Designing a minibinder for a Crp/Fnr family regulator

How can a small protein cover an oily surface while also accommodating the polar groups around it? This site, on a Crp/Fnr family transcriptional regulator from Bacteroidota, mixes aliphatic and aromatic side chains with charges and amides, which are costly to bury without partners. The binder has 78 residues and two helices. Every structure and effect described here comes from a structural model, so each is a likely but untested prediction.

Target sequence: MFNTPELKQDFEKCVQIKKFDEDHIIIEPGQYIKFIPIVKNGCIRVVRQDDDGNEIFLYHIMPGETCALSLTCCSNYRTSEVKTIAEENTQIWAIPVSKYEEWQKFSEWRDFIGLSYQKRFEKLLNVIDDIAFNNLDNRILKYLLHRANATRNDVLHVSHEEIARELNIQRESATRLLKKLKKLGIIETGRNKIKILKKTFEL

Starting binder: MHALLRLLQQFQEWFQRALQLAISIARVRSDDDSDDDGVDDDDVRRRRRRKFELLLKEFRRSARELRRELRKHLRRNR

Predicted starting complex, target first:
Amino acid sequence: MFNTPELKQDFEKCVQIKKFDEDHIIIEPGQYIKFIPIVKNGCIRVVRQDDDGNEIFLYHIMPGETCALSLTCCSNYRTSEVKTIAEENTQIWAIPVSKYEEWQKFSEWRDFIGLSYQKRFEKLLNVIDDIAFNNLDNRILKYLLHRANATRNDVLHVSHEEIARELNIQRESATRLLKKLKKLGIIETGRNKIKILKKTFEL
Amino acid sequence: MHALLRLLQQFQEWFQRALQLAISIARVRSDDDSDDDGVDDDDVRRRRRRKFELLLKEFRRSARELRRELRKHLRRNR
Repeated sequence: MFNTPELKQDFEKCVQIKKFDEDHIIIEPGQYIKFIPIVKNGCIRVVRQDDDGNEIFLYHIMPGETCALSLTCCSNYRTSEVKTIAEENTQIWAIPVSKYEEWQKFSEWRDFIGLSYQKRFEKLLNVIDDIAFNNLDNRILKYLLHRANATRNDVLHVSHEEIARELNIQRESATRLLKKLKKLGIIETGRNKIKILKKTFEL
Repeated sequence: MHALLRLLQQFQEWFQRALQLAISIARVRSDDDSDDDGVDDDDVRRRRRRKFELLLKEFRRSARELRRELRKHLRRNR
């Protein structure tokens, strides 16, 4: 994971490998984070939750990456504003939270932190643009495609309520739009299951 | 050294503000999709769209500024 000798040695000394089944919550919103996760295998879904409990899907964390937003909570000793969820069976390197500040003396660690924010920057701009500019039809389809692509699986185990919550839209709107996508032959639906039939479609 | 930590804190604060505004914009658009029978409906819709476009413009400007500051910091720590 790291090449600086002292950093590498301390990482190997303190790191724990943790395993999570699909849909397990790794970092809970409103609590102090217990560890800094770096994805070893699988992927993590990141959802922002505000003080009122409203949610919005942000992006996935892939192998070798960490959650940039939760790192800020470590530096400020604040509760997490994001929920992180195992999108599939996932293994992480769990680093003690105290190492966030302790390792700031290493340039490799500071670069890793900075690069983590830089890698997320375009995705965060896309989230803002998507919410502000896209119609709901495109937002829901993009959401389904993001989750399918992250797991390389066209079958999603998701409810209409979960989709509405993570897009921050009314459940009735999510249901109406999913029915529209089904009628157009873009998706197939079952009990808490959505299969993507077409990955592209005409606007 | 500590400059990176301050930049990361500032980035997080700006991102939270920008995201909260985007969510607020999305809720206004969701309400507009539901119904359209009101007095001066076209004028209300135009004003809301104009406000929406101004807020989006502010978000993009702020995001570019934060991105520039972060990239500048990464170069200095090479």

Each mutant is made from, and compared with, the baseline: the best design so far. Mutations are always in the binder.

1. Q: What happens when Arg64 goes to Lys and Arg67 to Leu, both in helix 2? A: Predicted affinity is about the same, and the baseline stays. Neither side chain at position 64 engages the target consistently. Arg67 rests against target Phe121, while Leu67 also reaches Tyr117 and Gln118. Leucine seems a reasonable neighbour for these rings, but the wider contact brings no evident gain.

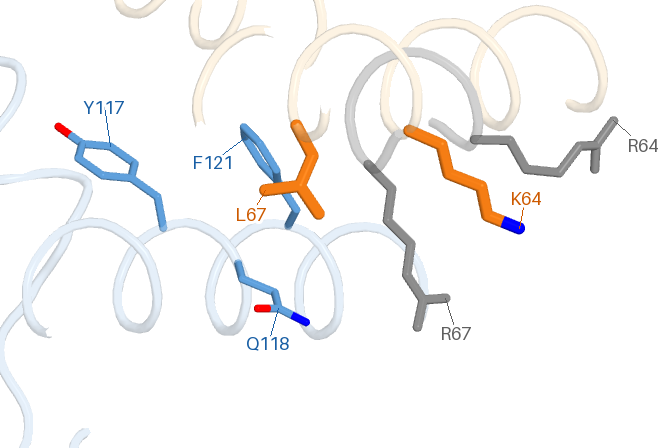
Arg67 to Leu and Arg64 to Lys with target Tyr117, Gln118 and Phe121; old side chains are gray, new ones orange and target residues blue. The close-ups each come from a single predicted structure, whose polar contacts are dashed; the text counts only contacts that most of the models share.

2. Q: What does Trp14 to Phe do in helix 1? A: It gives higher predicted affinity, and this mutant becomes the baseline. Trp14 has no lasting contact with the target, whereas Phe14 settles against target Phe121 and Leu125. The smaller, wholly nonpolar ring probably fits this hydrophobic patch more readily than the bulky indole. As the only mutation, it earns the credit.

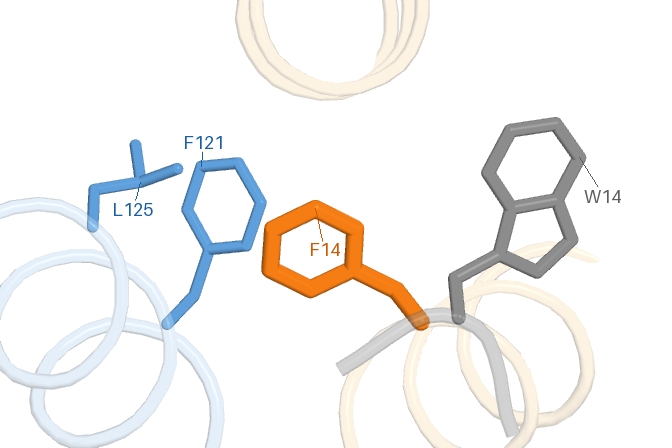
Trp14 to Phe with target Phe121 and Leu125.

3. Q: How does the design respond to Gln16 to Tyr in helix 1 and Arg60 to His in helix 2? A: Predicted affinity hardly moves, so neither is kept. Gln16 hydrogen-bonds to target Glu81, while Tyr16 lies against Glu81 and Arg48. Arg60 forms a salt bridge with target Asp129, but His60 only grazes Leu125. New packing may offset the lost polar interactions, or those interactions may be worth little.

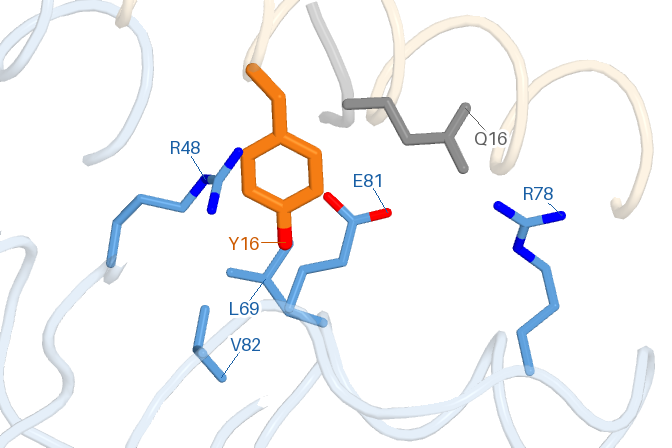
Gln16 to Tyr with target Arg48, Arg78 and Glu81.

4. Q: What follows from Leu8 to Ile and Ile23 to His, both in helix 1? A: Predicted affinity is lower, and the pair is dropped. In the baseline, Leu8 contacts target Tyr117, and Ile23 contacts Arg48, Asp50, Asn54 and Ile56. The model cannot place the mutant reliably, so its contacts are unknown. Isoleucine's branching near the backbone or histidine's polarity could be responsible.

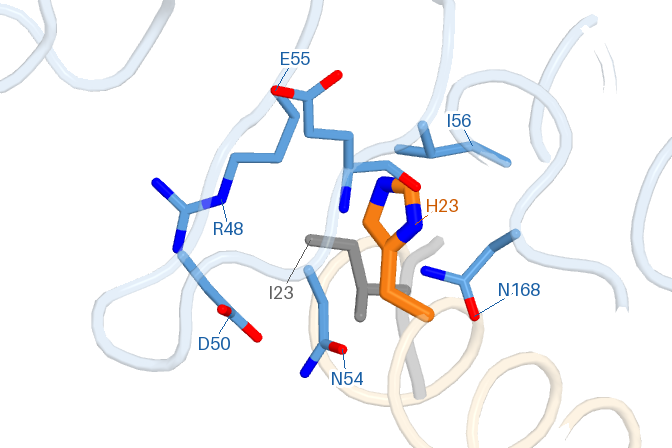
Ile23 to His, overlaid on the earlier design's pose, with target Arg48, Asp50, Asn54 and Ile56.

5. Q: What about Ile23 to Phe alone? A: The mutant has lower predicted affinity and is set aside. Phe23 keeps isoleucine's contacts with target Asp50, Asn54 and Ile56 but loses Arg48. A rigid ring may fit this partly polar surface less well in the present pose.

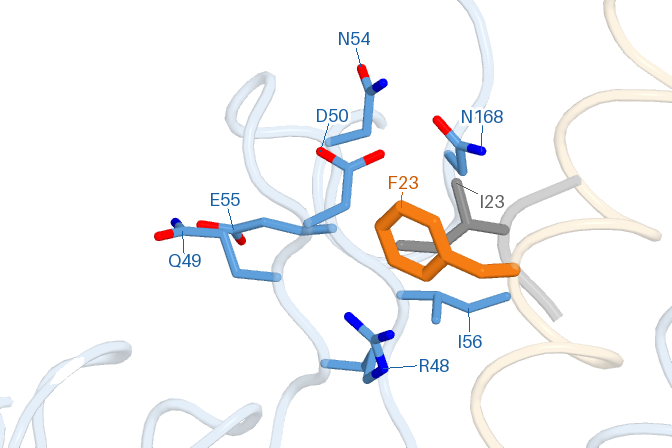
Ile23 to Phe with target Arg48, Asp50, Asn54 and Ile56.

6. Q: What is the effect of Arg29 to Ile in helix 1 with Arg67 to Tyr in helix 2? A: Predicted affinity is much lower, and the baseline stands. Arg29 hydrogen-bonds to the target backbone at Ile131, Ala132 and Asn134, which an isoleucine side chain cannot do. Arg67 touches target Phe121 and forms a salt bridge with Glu122, which needs a charge that tyrosine lacks. Either loss could matter, and no dependable pose emerges to distinguish them.

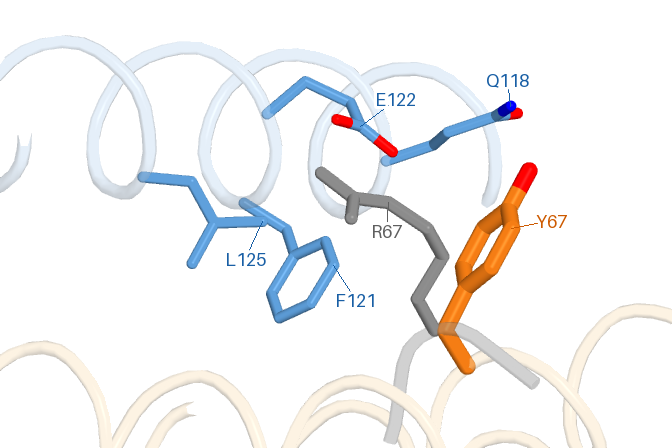
Arg67 to Tyr, overlaid on the earlier design's pose, with target Gln118, Phe121, Glu122 and Leu125.

7. Q: Suppose Leu55 goes to Arg and Arg60 to Leu, both in helix 2? A: The result is lower predicted affinity, so both are discarded. Position 55 stays clear of steady contact either way. Leu60 trades the salt bridge with target Asp129 for packing against Ile128, which binder Phe59 now stops touching. Since mutant 3 loses that bridge without a net penalty, the altered packing or the new charge at 55 may be involved.

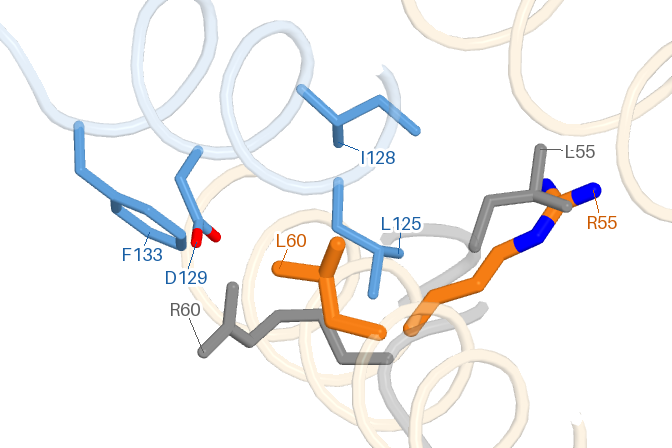
Arg60 to Leu and Leu55 to Arg with target Leu125, Ile128 and Asp129.

8. Q: How do Gln12 to Glu and Ala22 to Phe fare in helix 1? A: Predicted affinity is far lower, and neither is retained. Gln12 lies against target Thr72, and Ala22 lightly brushes Ile56, Ile128 and Ile131. The mutant's placement is uncertain. A phenyl ring may be too large for the space among those isoleucines, although the added negative charge at 12 could also contribute.

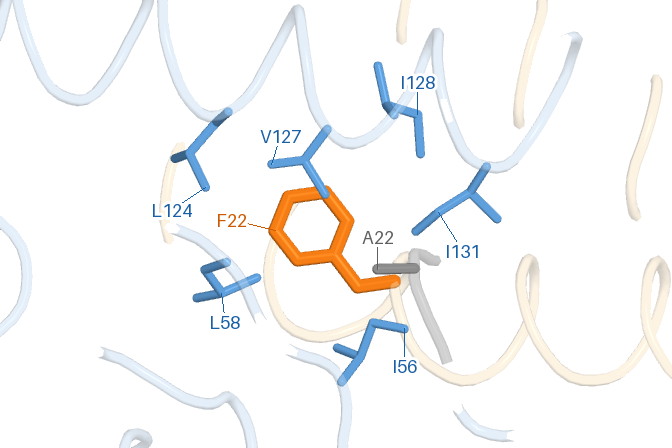
Ala22 to Phe with target Ile56, Ile128 and Ile131.

9. Q: What comes of Arg27 to Glu and Arg29 to Met in helix 1? A: This pair makes predicted affinity much lower and is not carried forward. Arg27 contacts target Asn54, and Arg29 donates hydrogen bonds to the backbone of Ile131, Ala132 and Asn134. No trustworthy complex is modelled for the mutant. As in mutant 6, position 29 loses its donor groups, suggesting a shared cause. However, Glu27 might also be repelled by nearby target Asp50 and Asp52.

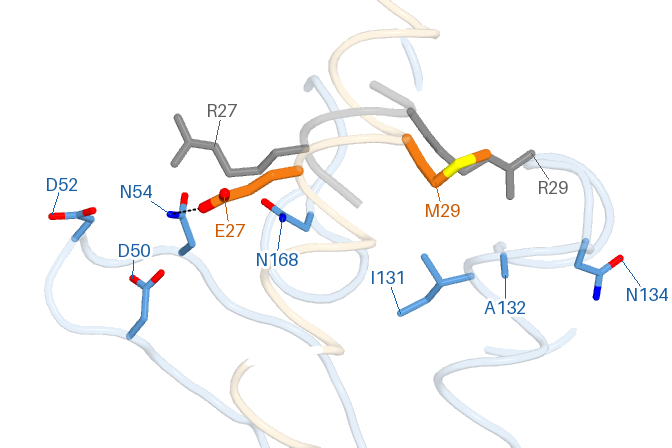
Arg29 to Met and Arg27 to Glu with target Asp50, Asp52, Asn54, Ile131, Ala132 and Asn134.

10. Q: What does Leu70 to Pro do in helix 2? A: Predicted affinity is lower, leaving the baseline in place. Leu70 leans on target Gln118, but the model finds no convincing position for the proline mutant. Proline lacks the backbone NH needed for helical hydrogen bonding, so it probably distorts the helix as well as removing leucine's bulk.

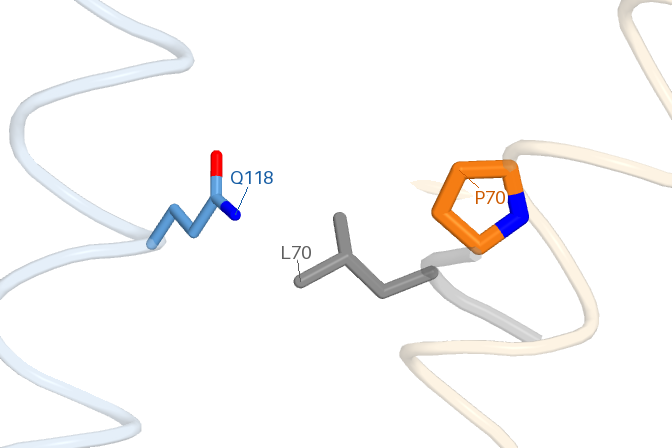
Leu70 to Pro, overlaid on the earlier design's pose, with target Gln118.

11. Q: What happens with His73 to Tyr and Leu74 to Phe, near the end of helix 2? A: Predicted affinity is much higher, and both enter the baseline. Neither old residue holds a steady contact in the preceding baseline. Tyr73 hydrogen-bonds to the backbone of target Arg110 and lies against Arg110 and Gly114, while Phe74 covers Gly114, Leu115 and Gln118. Glycine has no side chain, which plausibly lets broad rings approach the target helix closely. The credit belongs to the pair, and the gain comes despite loss of the salt bridge between binder Arg60 and target Asp129.

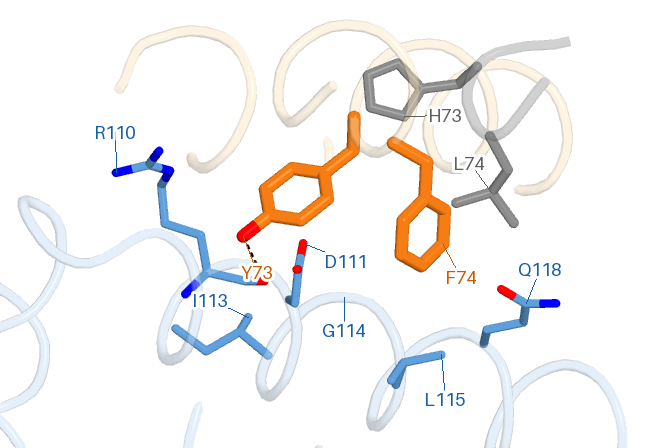
Leu74 to Phe and His73 to Tyr with target Arg110, Gly114, Leu115 and Gln118.

12. Q: And Arg27 to Gln in helix 1, together with Leu70 to Met in helix 2? A: Predicted affinity is essentially unchanged, and neither is adopted. Gln27 turns a glancing contact with target Asn54 into a hydrogen bond. Met70 keeps leucine's contacts with Gln118 and Phe121 but loses Tyr117. The effects may cancel, or both may be small.

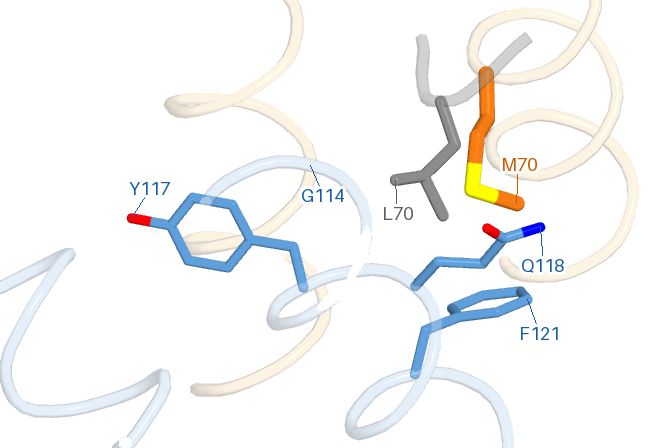
Leu70 to Met with target Tyr117, Gln118 and Phe121.

13. Q: What results from Leu8 to Gln and Arg29 to Gln in helix 1? A: Higher predicted affinity makes this mutant the new baseline. Leu8 rests against target Tyr100 and Tyr117. Gln8 still lies against Tyr117 and hydrogen-bonds to both tyrosines and Ser75, so an amide seems well matched to these hydroxyls. Gln29 preserves arginine's hydrogen bonds to the target backbone at Ile131 and Asn134, touches Leu136 and gains a hydrogen bond to Arg139. Unlike Ile or Met, it can both donate and accept such bonds. Neither mutation is tested alone, so their shares are unknown.

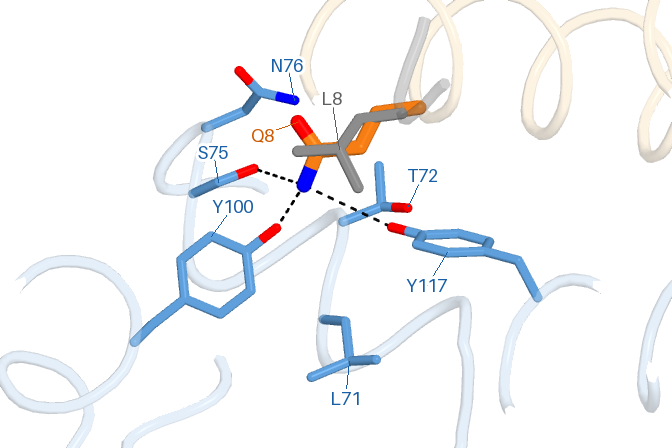
Leu8 to Gln with target Ser75, Tyr100 and Tyr117.

14. Q: How does Ile23 to Phe behave on this baseline? A: There is little difference in predicted affinity, and Ile23 stays. Isoleucine now only skims target Arg48 and Asn168. Phe23 contacts both, along with Asn54, Glu55 and Ile56, while binder Asp33 loses touch with target Leu136. The contrast with mutant 5 suggests that this mutation's effect depends on the surrounding design.

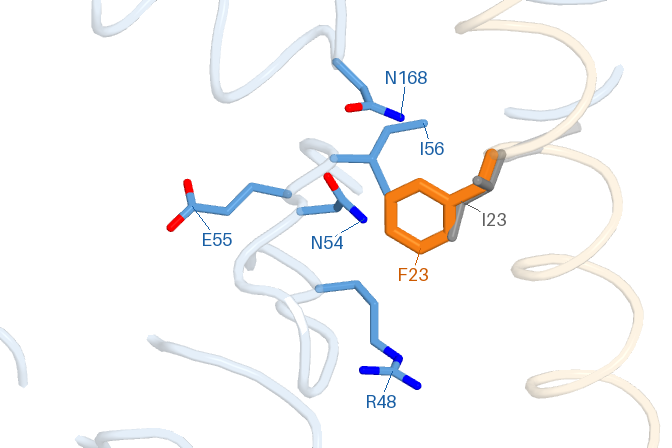
Ile23 to Phe with target Arg48, Asn54, Glu55, Ile56 and Asn168.

15. Q: What does Ala26 to Trp do in helix 1? A: Predicted affinity stays roughly level, so Ala26 remains. Alanine sits against target Asn168, whereas tryptophan meets Ile56 in a shifted pose. Binder Gln29 loses its hydrogen bonds to target Asn134 and Arg139, and new contacts form with target Lys180 and Lys183. The large ring appears to exchange one set of interactions for another.

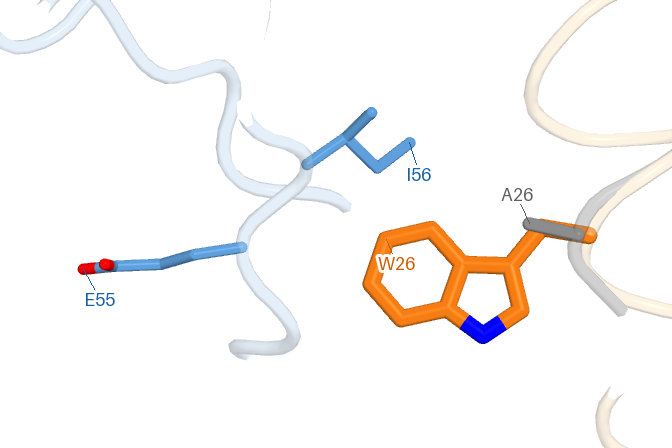
Ala26 to Trp with target Glu55 and Ile56, the old binder overlaid on the new pose.

16. Q: What about Gln12 to Leu in helix 1 and Leu70 to Phe in helix 2? A: Predicted affinity is similar, and the baseline is kept. Leu12 gives up glutamine's hydrogen bond to target Glu81 and makes only faint contact with Arg78. Phe70 meets the same target residues as leucine: Tyr117, Gln118 and Phe121. The ring apparently fits without offering a clear advantage.

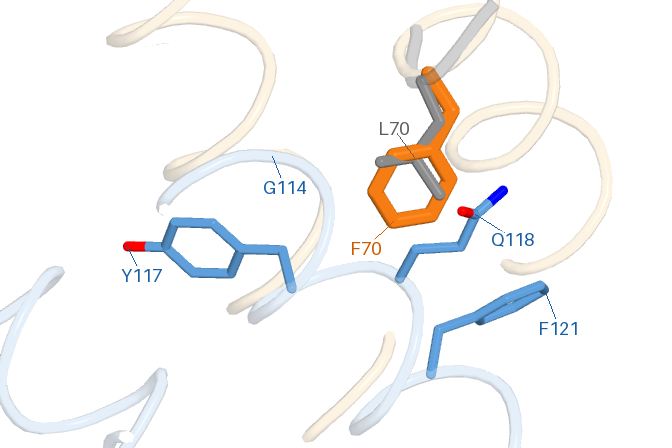
Leu70 to Phe with target Tyr117, Gln118 and Phe121.

The best design overall is mutant 13, with much higher predicted affinity than the start and a confidently modelled interface. It carries Leu8 to Gln, Trp14 to Phe, Arg29 to Gln, His73 to Tyr and Leu74 to Phe.

Final binder: MHALLRLQQQFQEFFQRALQLAISIARVQSDDDSDDDGVDDDDVRRRRRRKFELLLKEFRRSARELRRELRKYFRRNR

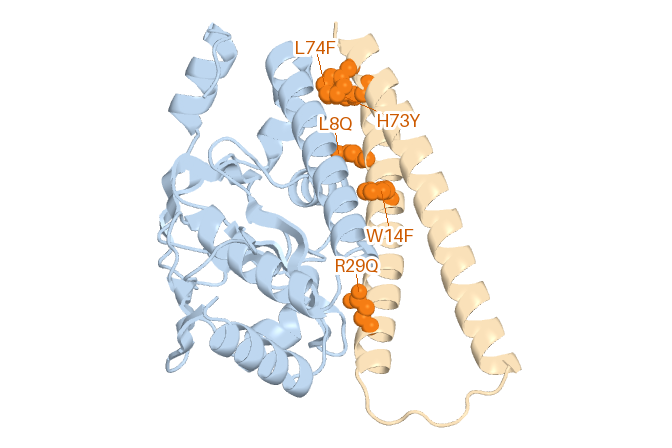
The final complex, with the target pale blue, the binder pale orange and side chains that differ from the start as orange spheres.

What does this target want from a binder? The predictions favor a hydrophobic centre over target Tyr117, Phe121, Leu124, Leu125 and Ile128, supplied by binder Phe11, Phe14, Phe15, Phe59 and Leu70. Position 14 does better with Phe than with Trp, while 70 appears to accept Leu, Met or Phe. The aromatic pair at 73 and 74 extends this coverage over target Gly114 and its neighbours.

Toward the edges, the predictions favor hydrogen-bonding side chains, with glutamines at 8 and 29 supported as a pair. Gln8 meets the hydroxyls of target Ser75, Tyr100 and Tyr117, and Gln29 meets Arg139 and the backbone of Ile131 and Asn134.

They argue against proline at 70 and, less certainly because other mutations come along, against a bulky residue at 22 or a nonpolar one at 29. Larger rings at 23 and 26 bring no predicted gain, so added bulk appears useful only where it suits the target's shape and chemistry.